# Reading a nanobody interface on a Nif11 domain

The target was a Nif11 domain-containing protein from Cyanophyceae, possibly one domain of a longer chain, and the binder was a 119-residue nanobody.

Target sequence: MSSQVAQFHQQVLQDRTLVEQLRTAGNFQGFVHLTVKLGKEHGYNFTQREVETYVRRNMLTLIRQFS

Starting nanobody: EVQLVESGGGLVQPGGSLRLSCAASGFTFSSYDMSWVRQAPGKGLEWVSYILSYDGFANYADSVKGRFTISRDNSKNTLYLQMNSLRAEDTASYYCARERFLSPKGRVWGQGTLVTVSS

Modelled complex:
């Protein structure tokens, strides 16, 4: 089973509006905070720490996808 | 003017080592994430490593883990890539980039330095 952060990540990739919102975060902490906020608005229940861990593990994948 | 200037590339035998440097100017170096990106001949871009400005956490492509080490020296405004156990498939132009976390809008590229790994 994928984590909730991983599930939200897949939803983000299918939603251009979410991708563009997240591209505006400006730095790591801003991205993490915005991800938690948007996740909650879309029915997810994950924490800042869970997002931080996911992002650190997937930084190069995310760069390729958000480029 | 923001500038990134790579150096340290060259011809090296398989199994050899090189250390790339990226001299930065025109911005507050310590405030930006940095990355190394390579492009093999006829291929697309591959992010090989990324270092966070926040805490210095580094991430590596699977193809280079255990062989390459990214580091930065904020007092010298310089980013480094130590490349050990080089292989033919590491042959590429290597670019440093100033990153605005996951945003292509804020990315600034250097001119690149060529690494050729050949017997």
């Amino acid at each position: 089973m994928s984590s909730q952060v991983a599930q939200f990540h897949q939803q983000v990739l299918q939603d251009r509006t979410l991708v563009e919102q997240l591209r505006t975060a400006g730095n790591f902490q801003g991205f993490v905070h915005l991800t938690v906020k948007l996740g909650k608005e879309h029915g997810y229940n994950f924490t800042q720490r869970e997002v931080e861990t996911y992002v650190r593990r997937n930084m190069l994948t995310l760069i390729r996808q958000f480029s | 003017e923001v500038q990134l200037v790579e150096s340290g590339g060259g011809l090296v035998q398989p199994g050899g080592s090189l250390r790339l440097s990226c001299a930065a100017s025109g911005f507050t170096f310590s405030s930006y994430d940095m990355s190394w990106v390579r492009q093999a001949p006829g291929k697309g871009l591959e992010w090989v490593s990324y270092i966070l400005s926040y805490d210095g956490f580094a991430n590596y492509a699977d193809s280079v883990k255990g062989r390459f080490t990214i580091s930065r020296d904020n007092s010298k405004n310089t980013l480094y890539l130590q490349m050990n156990s080089l292989r033919a498939e590491d042959t590429a132009s290597y670019y440093c980039a100033r990153e605005r976390f996951l945003s292509p809008k804020g990315r600034v590229w250097g001119q690149g330095t060529l690494v050729t790994v050949s017997s």

The target's site was largely helical, with hydrophobic residues such as Phe28, Phe31, Met59 and Ile63 alongside charged Arg23 and Arg56. Numbering runs sequentially along each chain, without an antibody scheme. All structures and effects on binding were computed, and nothing was measured. Each candidate was compared with the template, the best design up to that point.

## 1. Phe101→Tyr

The binder's Phe101, in CDR3, lay against the target's Asn27, Phe28, Phe31 and Val55. Adding a hydroxyl was predicted to destabilize the complex. Tyrosine lost Val55, although the binder's Arg100 moved closer to target Gly26. The polar tip probably suited this hydrophobic patch poorly.

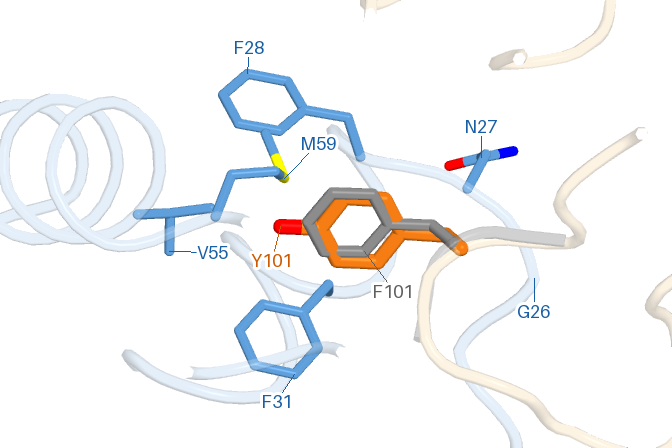
Phe101→Tyr near target Phe28, Phe31 and Val55, with the old side chain gray, the new one orange and target residues blue. In every panel, a dashed line is a polar contact in that particular model; only those that persist from model to model count as bonds in the text.

## 2. Arg100→His, Leu102→Phe, Pro104→Val

In CDR3, Arg100 grazed the target's Gly26, Leu102 met its Phe31, Leu62, Ile63 and Phe66, and Pro104 met its Arg23 and Ser67. The result was a large predicted loss. Histidine settled against Gly26, and phenylalanine added Val55 and a backbone hydrogen bond with Ser67. However, valine missed Arg23, and the binder's Asn59 lost its hydrogen bond to the target's Leu60 backbone. No single substitution could be blamed.

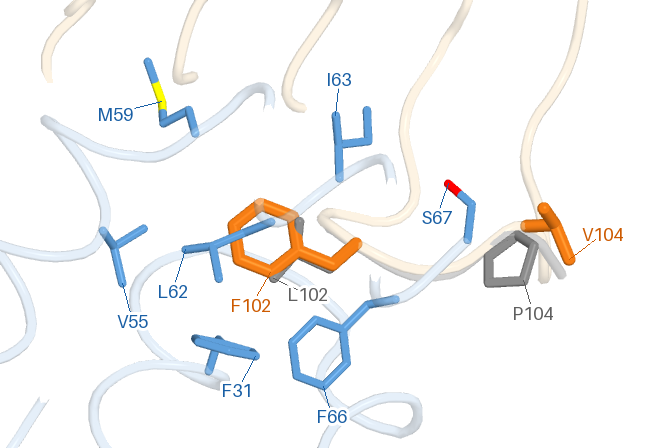
Leu102→Phe and Pro104→Val near target Phe31, Val55, Phe66 and Ser67.

## 3. Leu52→Ile

Leu52, in CDR2, rested on the target's Phe28 and Met59. Its isomer brought a predicted loss. Isoleucine kept both partners, but binder Asn59 lost its bond to Leu60, and binder Pro104 left Arg23. Branching nearer the backbone may have shifted the nanobody's seating.

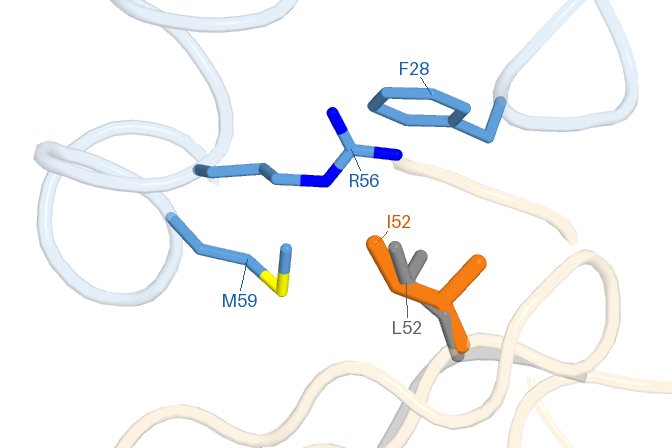
Leu52→Ile beside target Phe28 and Met59.

## 4. Pro104→Glu

The binder's Pro104 touched the target's Arg23 and Ser67. Glutamate was predicted to destabilize the complex. It formed no salt bridge with Arg23 and only brushed Ser67, and the bond to Leu60 disappeared again. Proline's rigid ring may have helped shape CDR3.

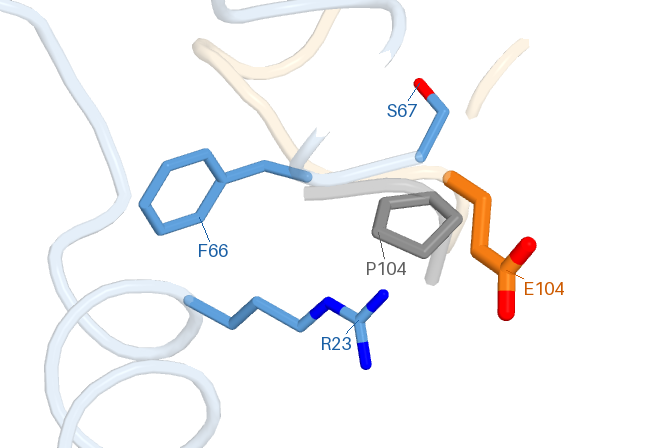
Pro104→Glu near target Arg23 and Ser67.

## 5. Leu102→Trp

This substitution enlarged the binder residue facing the target's Phe31, Leu62, Ile63 and Phe66. A predicted loss followed. Tryptophan reached target Leu22 but gave up Ile63, while the Leu60 bond and Pro104's contact with Arg23 vanished. The indole was probably too bulky for the loop to sit as before.

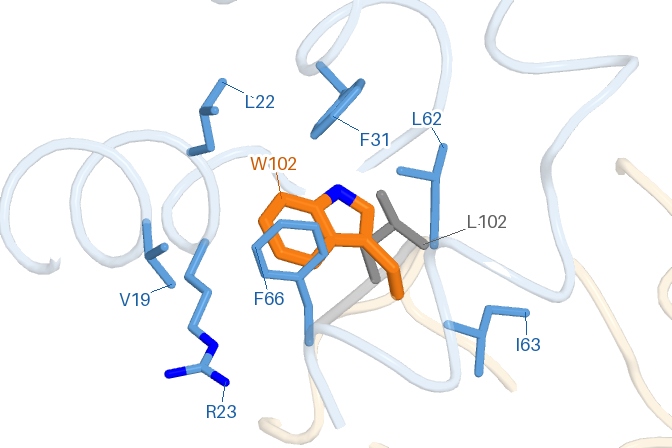
Leu102→Trp among target Leu22, Phe31, Leu62 and Phe66.

## 6. Phe57→Ser, Arg100→Asn, Leu102→Trp

Phe57, in CDR2, covered the target's Arg56 and Met59, while Arg100 skimmed Gly26 and Leu102 faced the patch around Phe31. Together the substitutions were predicted to destabilize the complex greatly. The candidate could not be placed reliably, so its contacts offered no explanation.

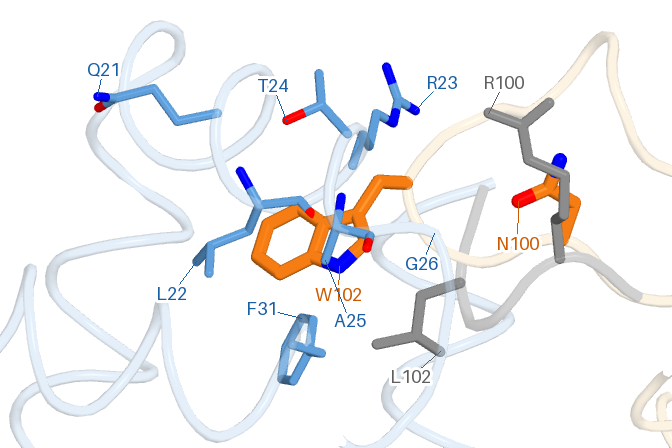
Leu102→Trp and Arg100→Asn overlaid on the template's pose, near target Leu22, Gly26 and Phe31.

## 7. Leu52→Thr, Phe57→Pro, Asn59→Ile

All three CDR2 residues touched the target's Met59. Leu52 also met Phe28, Phe57 met Arg56, and Asn59 hydrogen-bonded to the backbone of Arg56 and Leu60. The predicted loss was large, and the binding arrangement was uncertain. Removing an aromatic ring and a hydrogen-bonding amide while constraining the backbone may have disrupted CDR2.

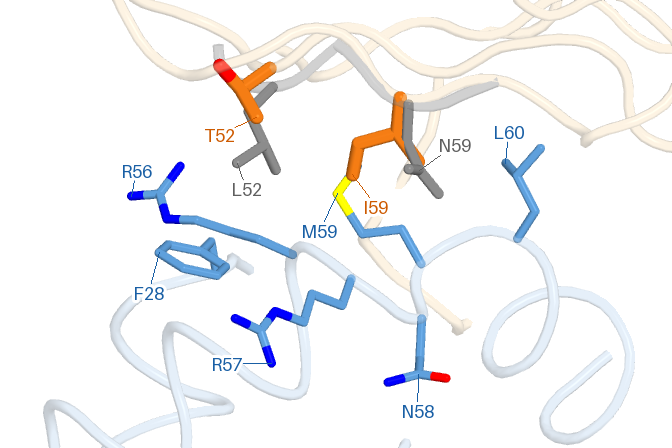
Asn59→Ile and Leu52→Thr overlaid on the template's pose, near target Phe28, Arg56, Met59 and Leu60.

## 8. Tyr50→Leu, Tyr54→Asp, Pro104→Lys

In CDR2, Tyr50 lay on the target's Met59 and Ile63, and Tyr54 on its Phe28 and Gln29; Pro104 spanned Arg23 and Ser67. This candidate was predicted to destabilize the complex substantially. Aspartate made a hydrogen bond to Gln29 and a salt bridge with Arg56, but the new residues lost Ile63, Phe28 and Arg23. The polar additions apparently did not repay the lost packing.

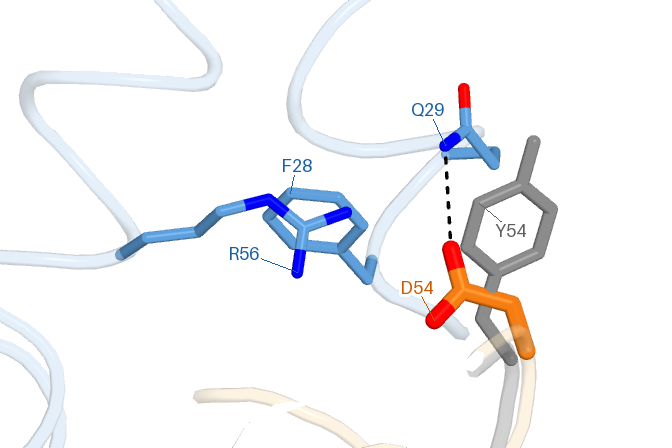
Tyr54→Asp near target Phe28, Gln29 and Arg56.

## 9. Leu52→Tyr, Phe101→Trp, Pro104→Glu

The binder's Leu52 and Phe101 shared the target's Phe28, and Pro104 touched Arg23 and Ser67. Replacing them gave a large predicted loss, with no dependable model of the complex. Crowding around Phe28 was plausible, though the glutamate had already been unfavorable alone.

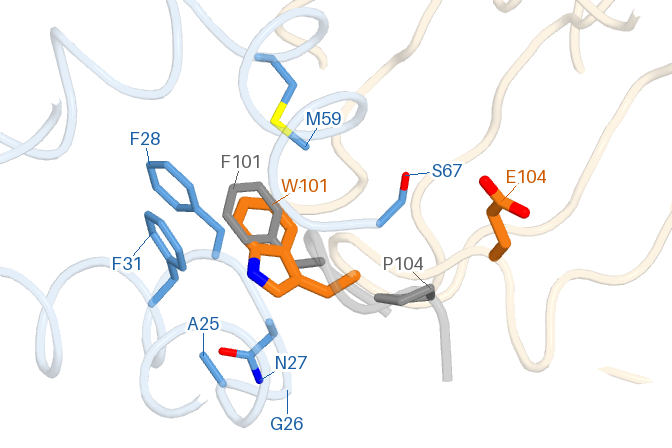
Phe101→Trp and Pro104→Glu near target Phe28, Phe31 and Ser67.

## 10. Arg107→Asp

Arg107, in CDR3, made only glancing contact with the target's Ile63 and Ser67. Reversing its charge was predicted to destabilize the complex severely. Aspartate found no lasting partner, the binder's framework Trp47 left Ile63, and Pro104 left Arg23. Ser67 ended the modelled target chain, so its terminal carboxylate may have favored arginine and repelled aspartate.

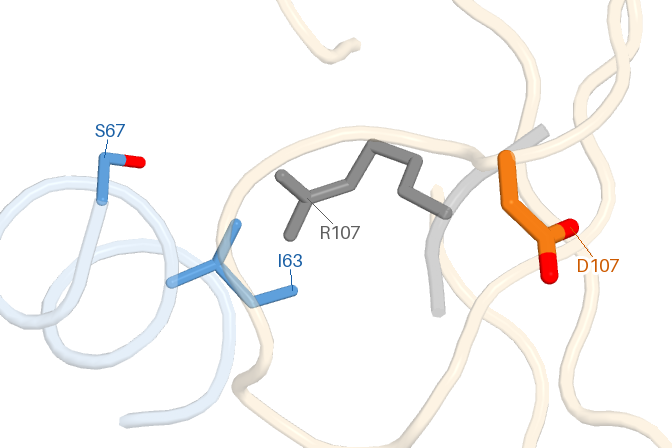
Arg107→Asp near target Ile63 and Ser67.

## 11. Leu102→Tyr

Tyrosine replaced the binder's leucine against the target's Phe31, Leu62, Ile63 and Phe66. The outcome was a predicted loss. All those contacts survived, but binder Asn59 lost its bond to Leu60, as it had with phenylalanine or tryptophan here. This suggested that a ring at 102 disturbed the fit elsewhere.

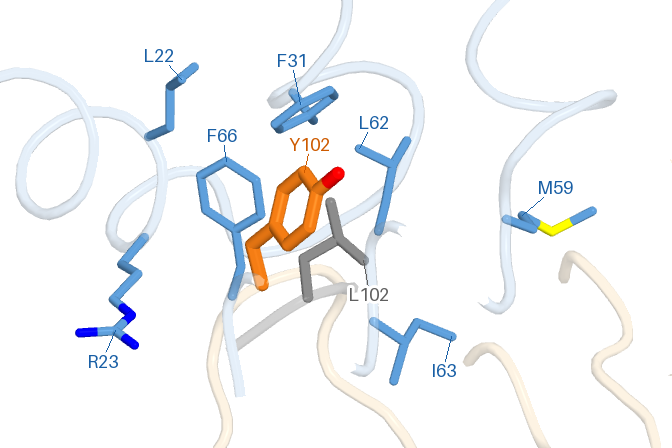
Leu102→Tyr among target Phe31, Leu62, Ile63 and Phe66.

## 12. Tyr50→Gly, Tyr54→Arg, Phe57→Tyr

These CDR2 rings together covered the target's Phe28, Gln29, Arg56, Met59 and Ile63. A large loss was predicted, and no trustworthy arrangement emerged. Glycine might have left a cavity, and arginine might have repelled target Arg56, but neither effect was isolated.

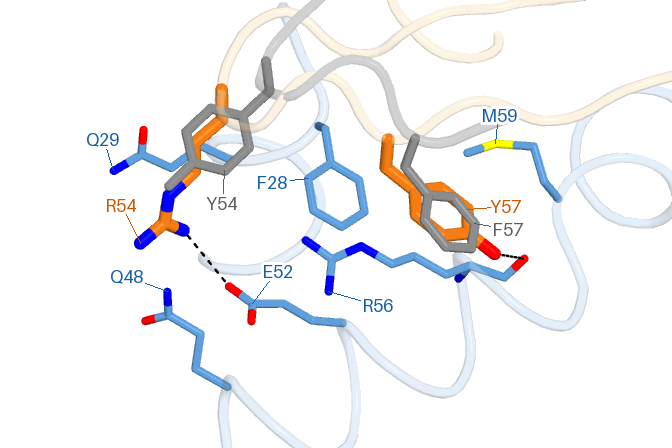
Tyr54→Arg and Phe57→Tyr near target Phe28, Gln29, Arg56 and Met59.

## 13. Asn59→Thr, Leu102→Gly, Ser103→Asn

The binder's Asn59 bonded to the target's backbone at Arg56 and Leu60, Leu102 faced the Phe31 patch, and Ser103 bonded to the Arg23 backbone. The combination was predicted to stabilize the complex and became the template.

Threonine lay against Met59 and Leu60 without the old hydrogen bonds, glycine made only faint contacts, and asparagine rested on Arg23. Meanwhile, binder Phe101 gained the target's Met59 and Ile63, and Arg100 bonded to the Gly26 backbone. Removing leucine may have let CDR3 settle closer, although credit belonged to the group.

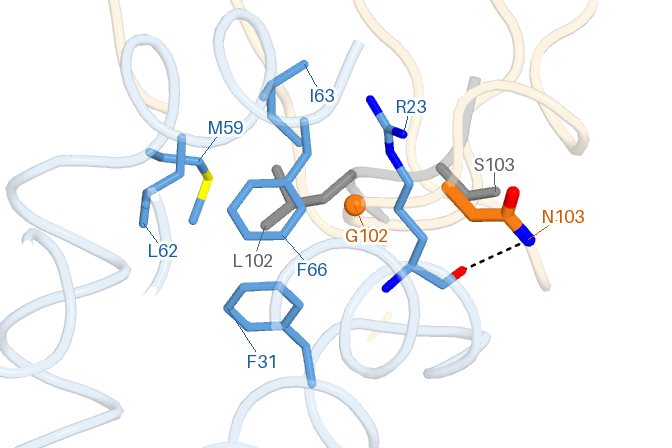
Leu102→Gly and Ser103→Asn near target Arg23, Phe31, Ile63 and Phe66.

## 14. Phe57→Ile

In the new template, the binder's Phe57 still covered the target's Arg56 and Met59. Isoleucine caused a large predicted loss, missing Met59 and scarcely reaching Arg56. Binder Trp47 slid from target Ile63 to Arg64, and Asn103 left Arg23, although Phe101 gained Leu62 and a backbone bond with Asn27. The flat ring had probably steadied the whole interface.

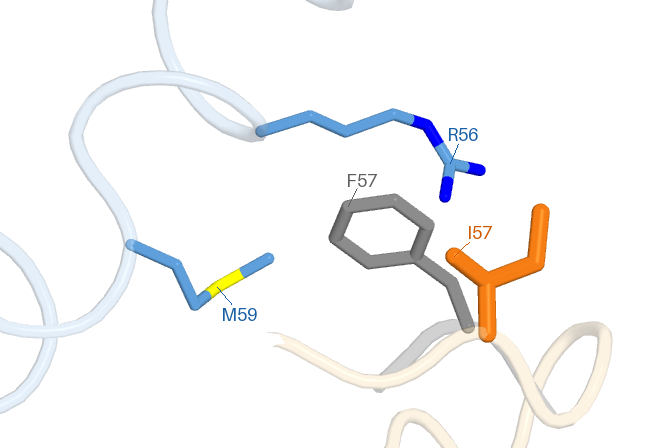
Phe57→Ile beside target Arg56 and Met59.

## 15. Tyr50→Trp

The binder's Tyr50 now touched the target's Met59, Leu60 and Ile63. The larger ring was predicted to destabilize the complex markedly. Tryptophan lost Leu60, and binder Arg107 lost the hydrogen bond it made to Ser67 in this template. Tyrosine's size and shape seemed to fit this helix better.

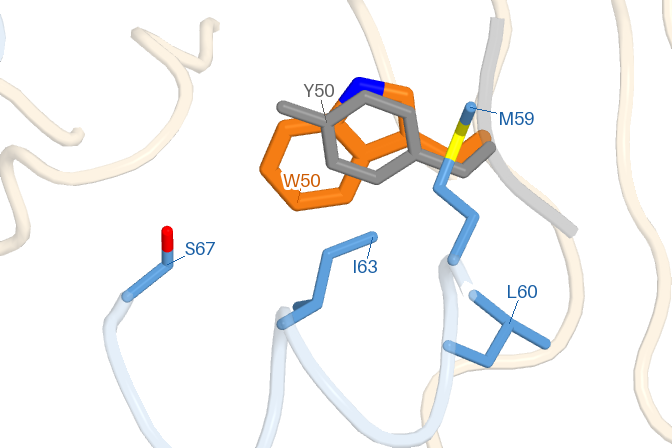
Tyr50→Trp against target Met59, Leu60 and Ile63.

## 16. Gly102→Ala

The binder's Gly102 only brushed the target's Arg23, Phe31, Ile63 and Phe66. Adding a methyl group gave a predicted gain, and the substitution was kept. Alanine nestled against Phe31 and Phe66, probably filling a small hydrophobic space without displacing binder Phe101.

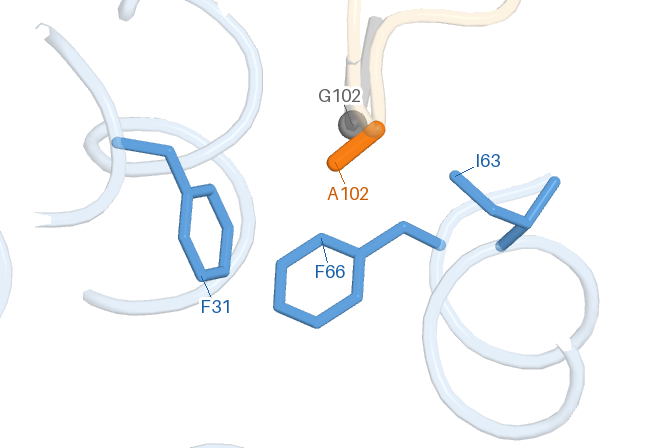
Gly102→Ala near target Phe31, Ile63 and Phe66.

## What the predictions favored

Candidate 16 was the best design overall. Carrying Asn59→Thr, Leu102→Ala and Ser103→Asn, it showed a large predicted gain over the start and a confidently modelled interface.

Final nanobody: EVQLVESGGGLVQPGGSLRLSCAASGFTFSSYDMSWVRQAPGKGLEWVSYILSYDGFATYADSVKGRFTISRDNSKNTLYLQMNSLRAEDTASYYCARERFANPKGRVWGQGTLVTVSS

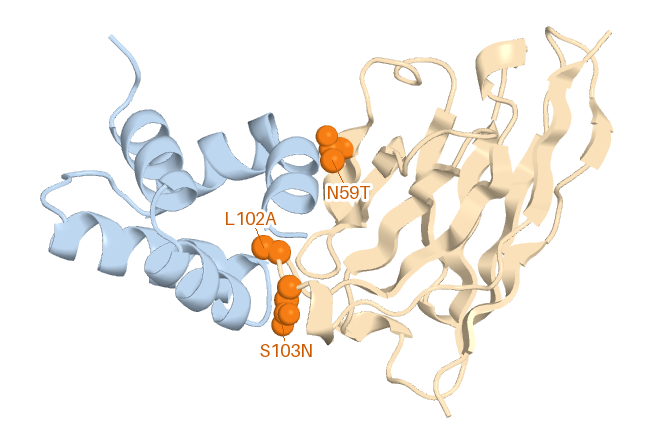
The final complex, with the target pale blue, the binder pale orange and side chains differing from the start as orange spheres.

In CDR3, the predictions favored phenylalanine at 101 against the target's hydrophobic surface, with a small nonpolar neighbor at 102 facing Phe31 and Phe66. Proline at 104 and arginine at 107 suited the edge near target Ser67, while Arg100 and Asn103 bonded to the target's backbone. Asn103 and Thr59 were favored only as part of a combination.

In CDR2, the preferred side chains around the target's Met59 were tyrosine at 50, leucine at 52 and phenylalanine at 57. The binder's Tyr54 on Phe28, Asp55 paired with Arg56, and framework Trp47 on Ile63 completed the interface, though none was varied alone.

The predictions argued against aromatic rings at binder position 102, a hydroxyl at 101, tryptophan at 50, isoleucine at 52 or 57, and acidic residues at 104 or 107. They favored side chains sized to let both loops sit against the target together.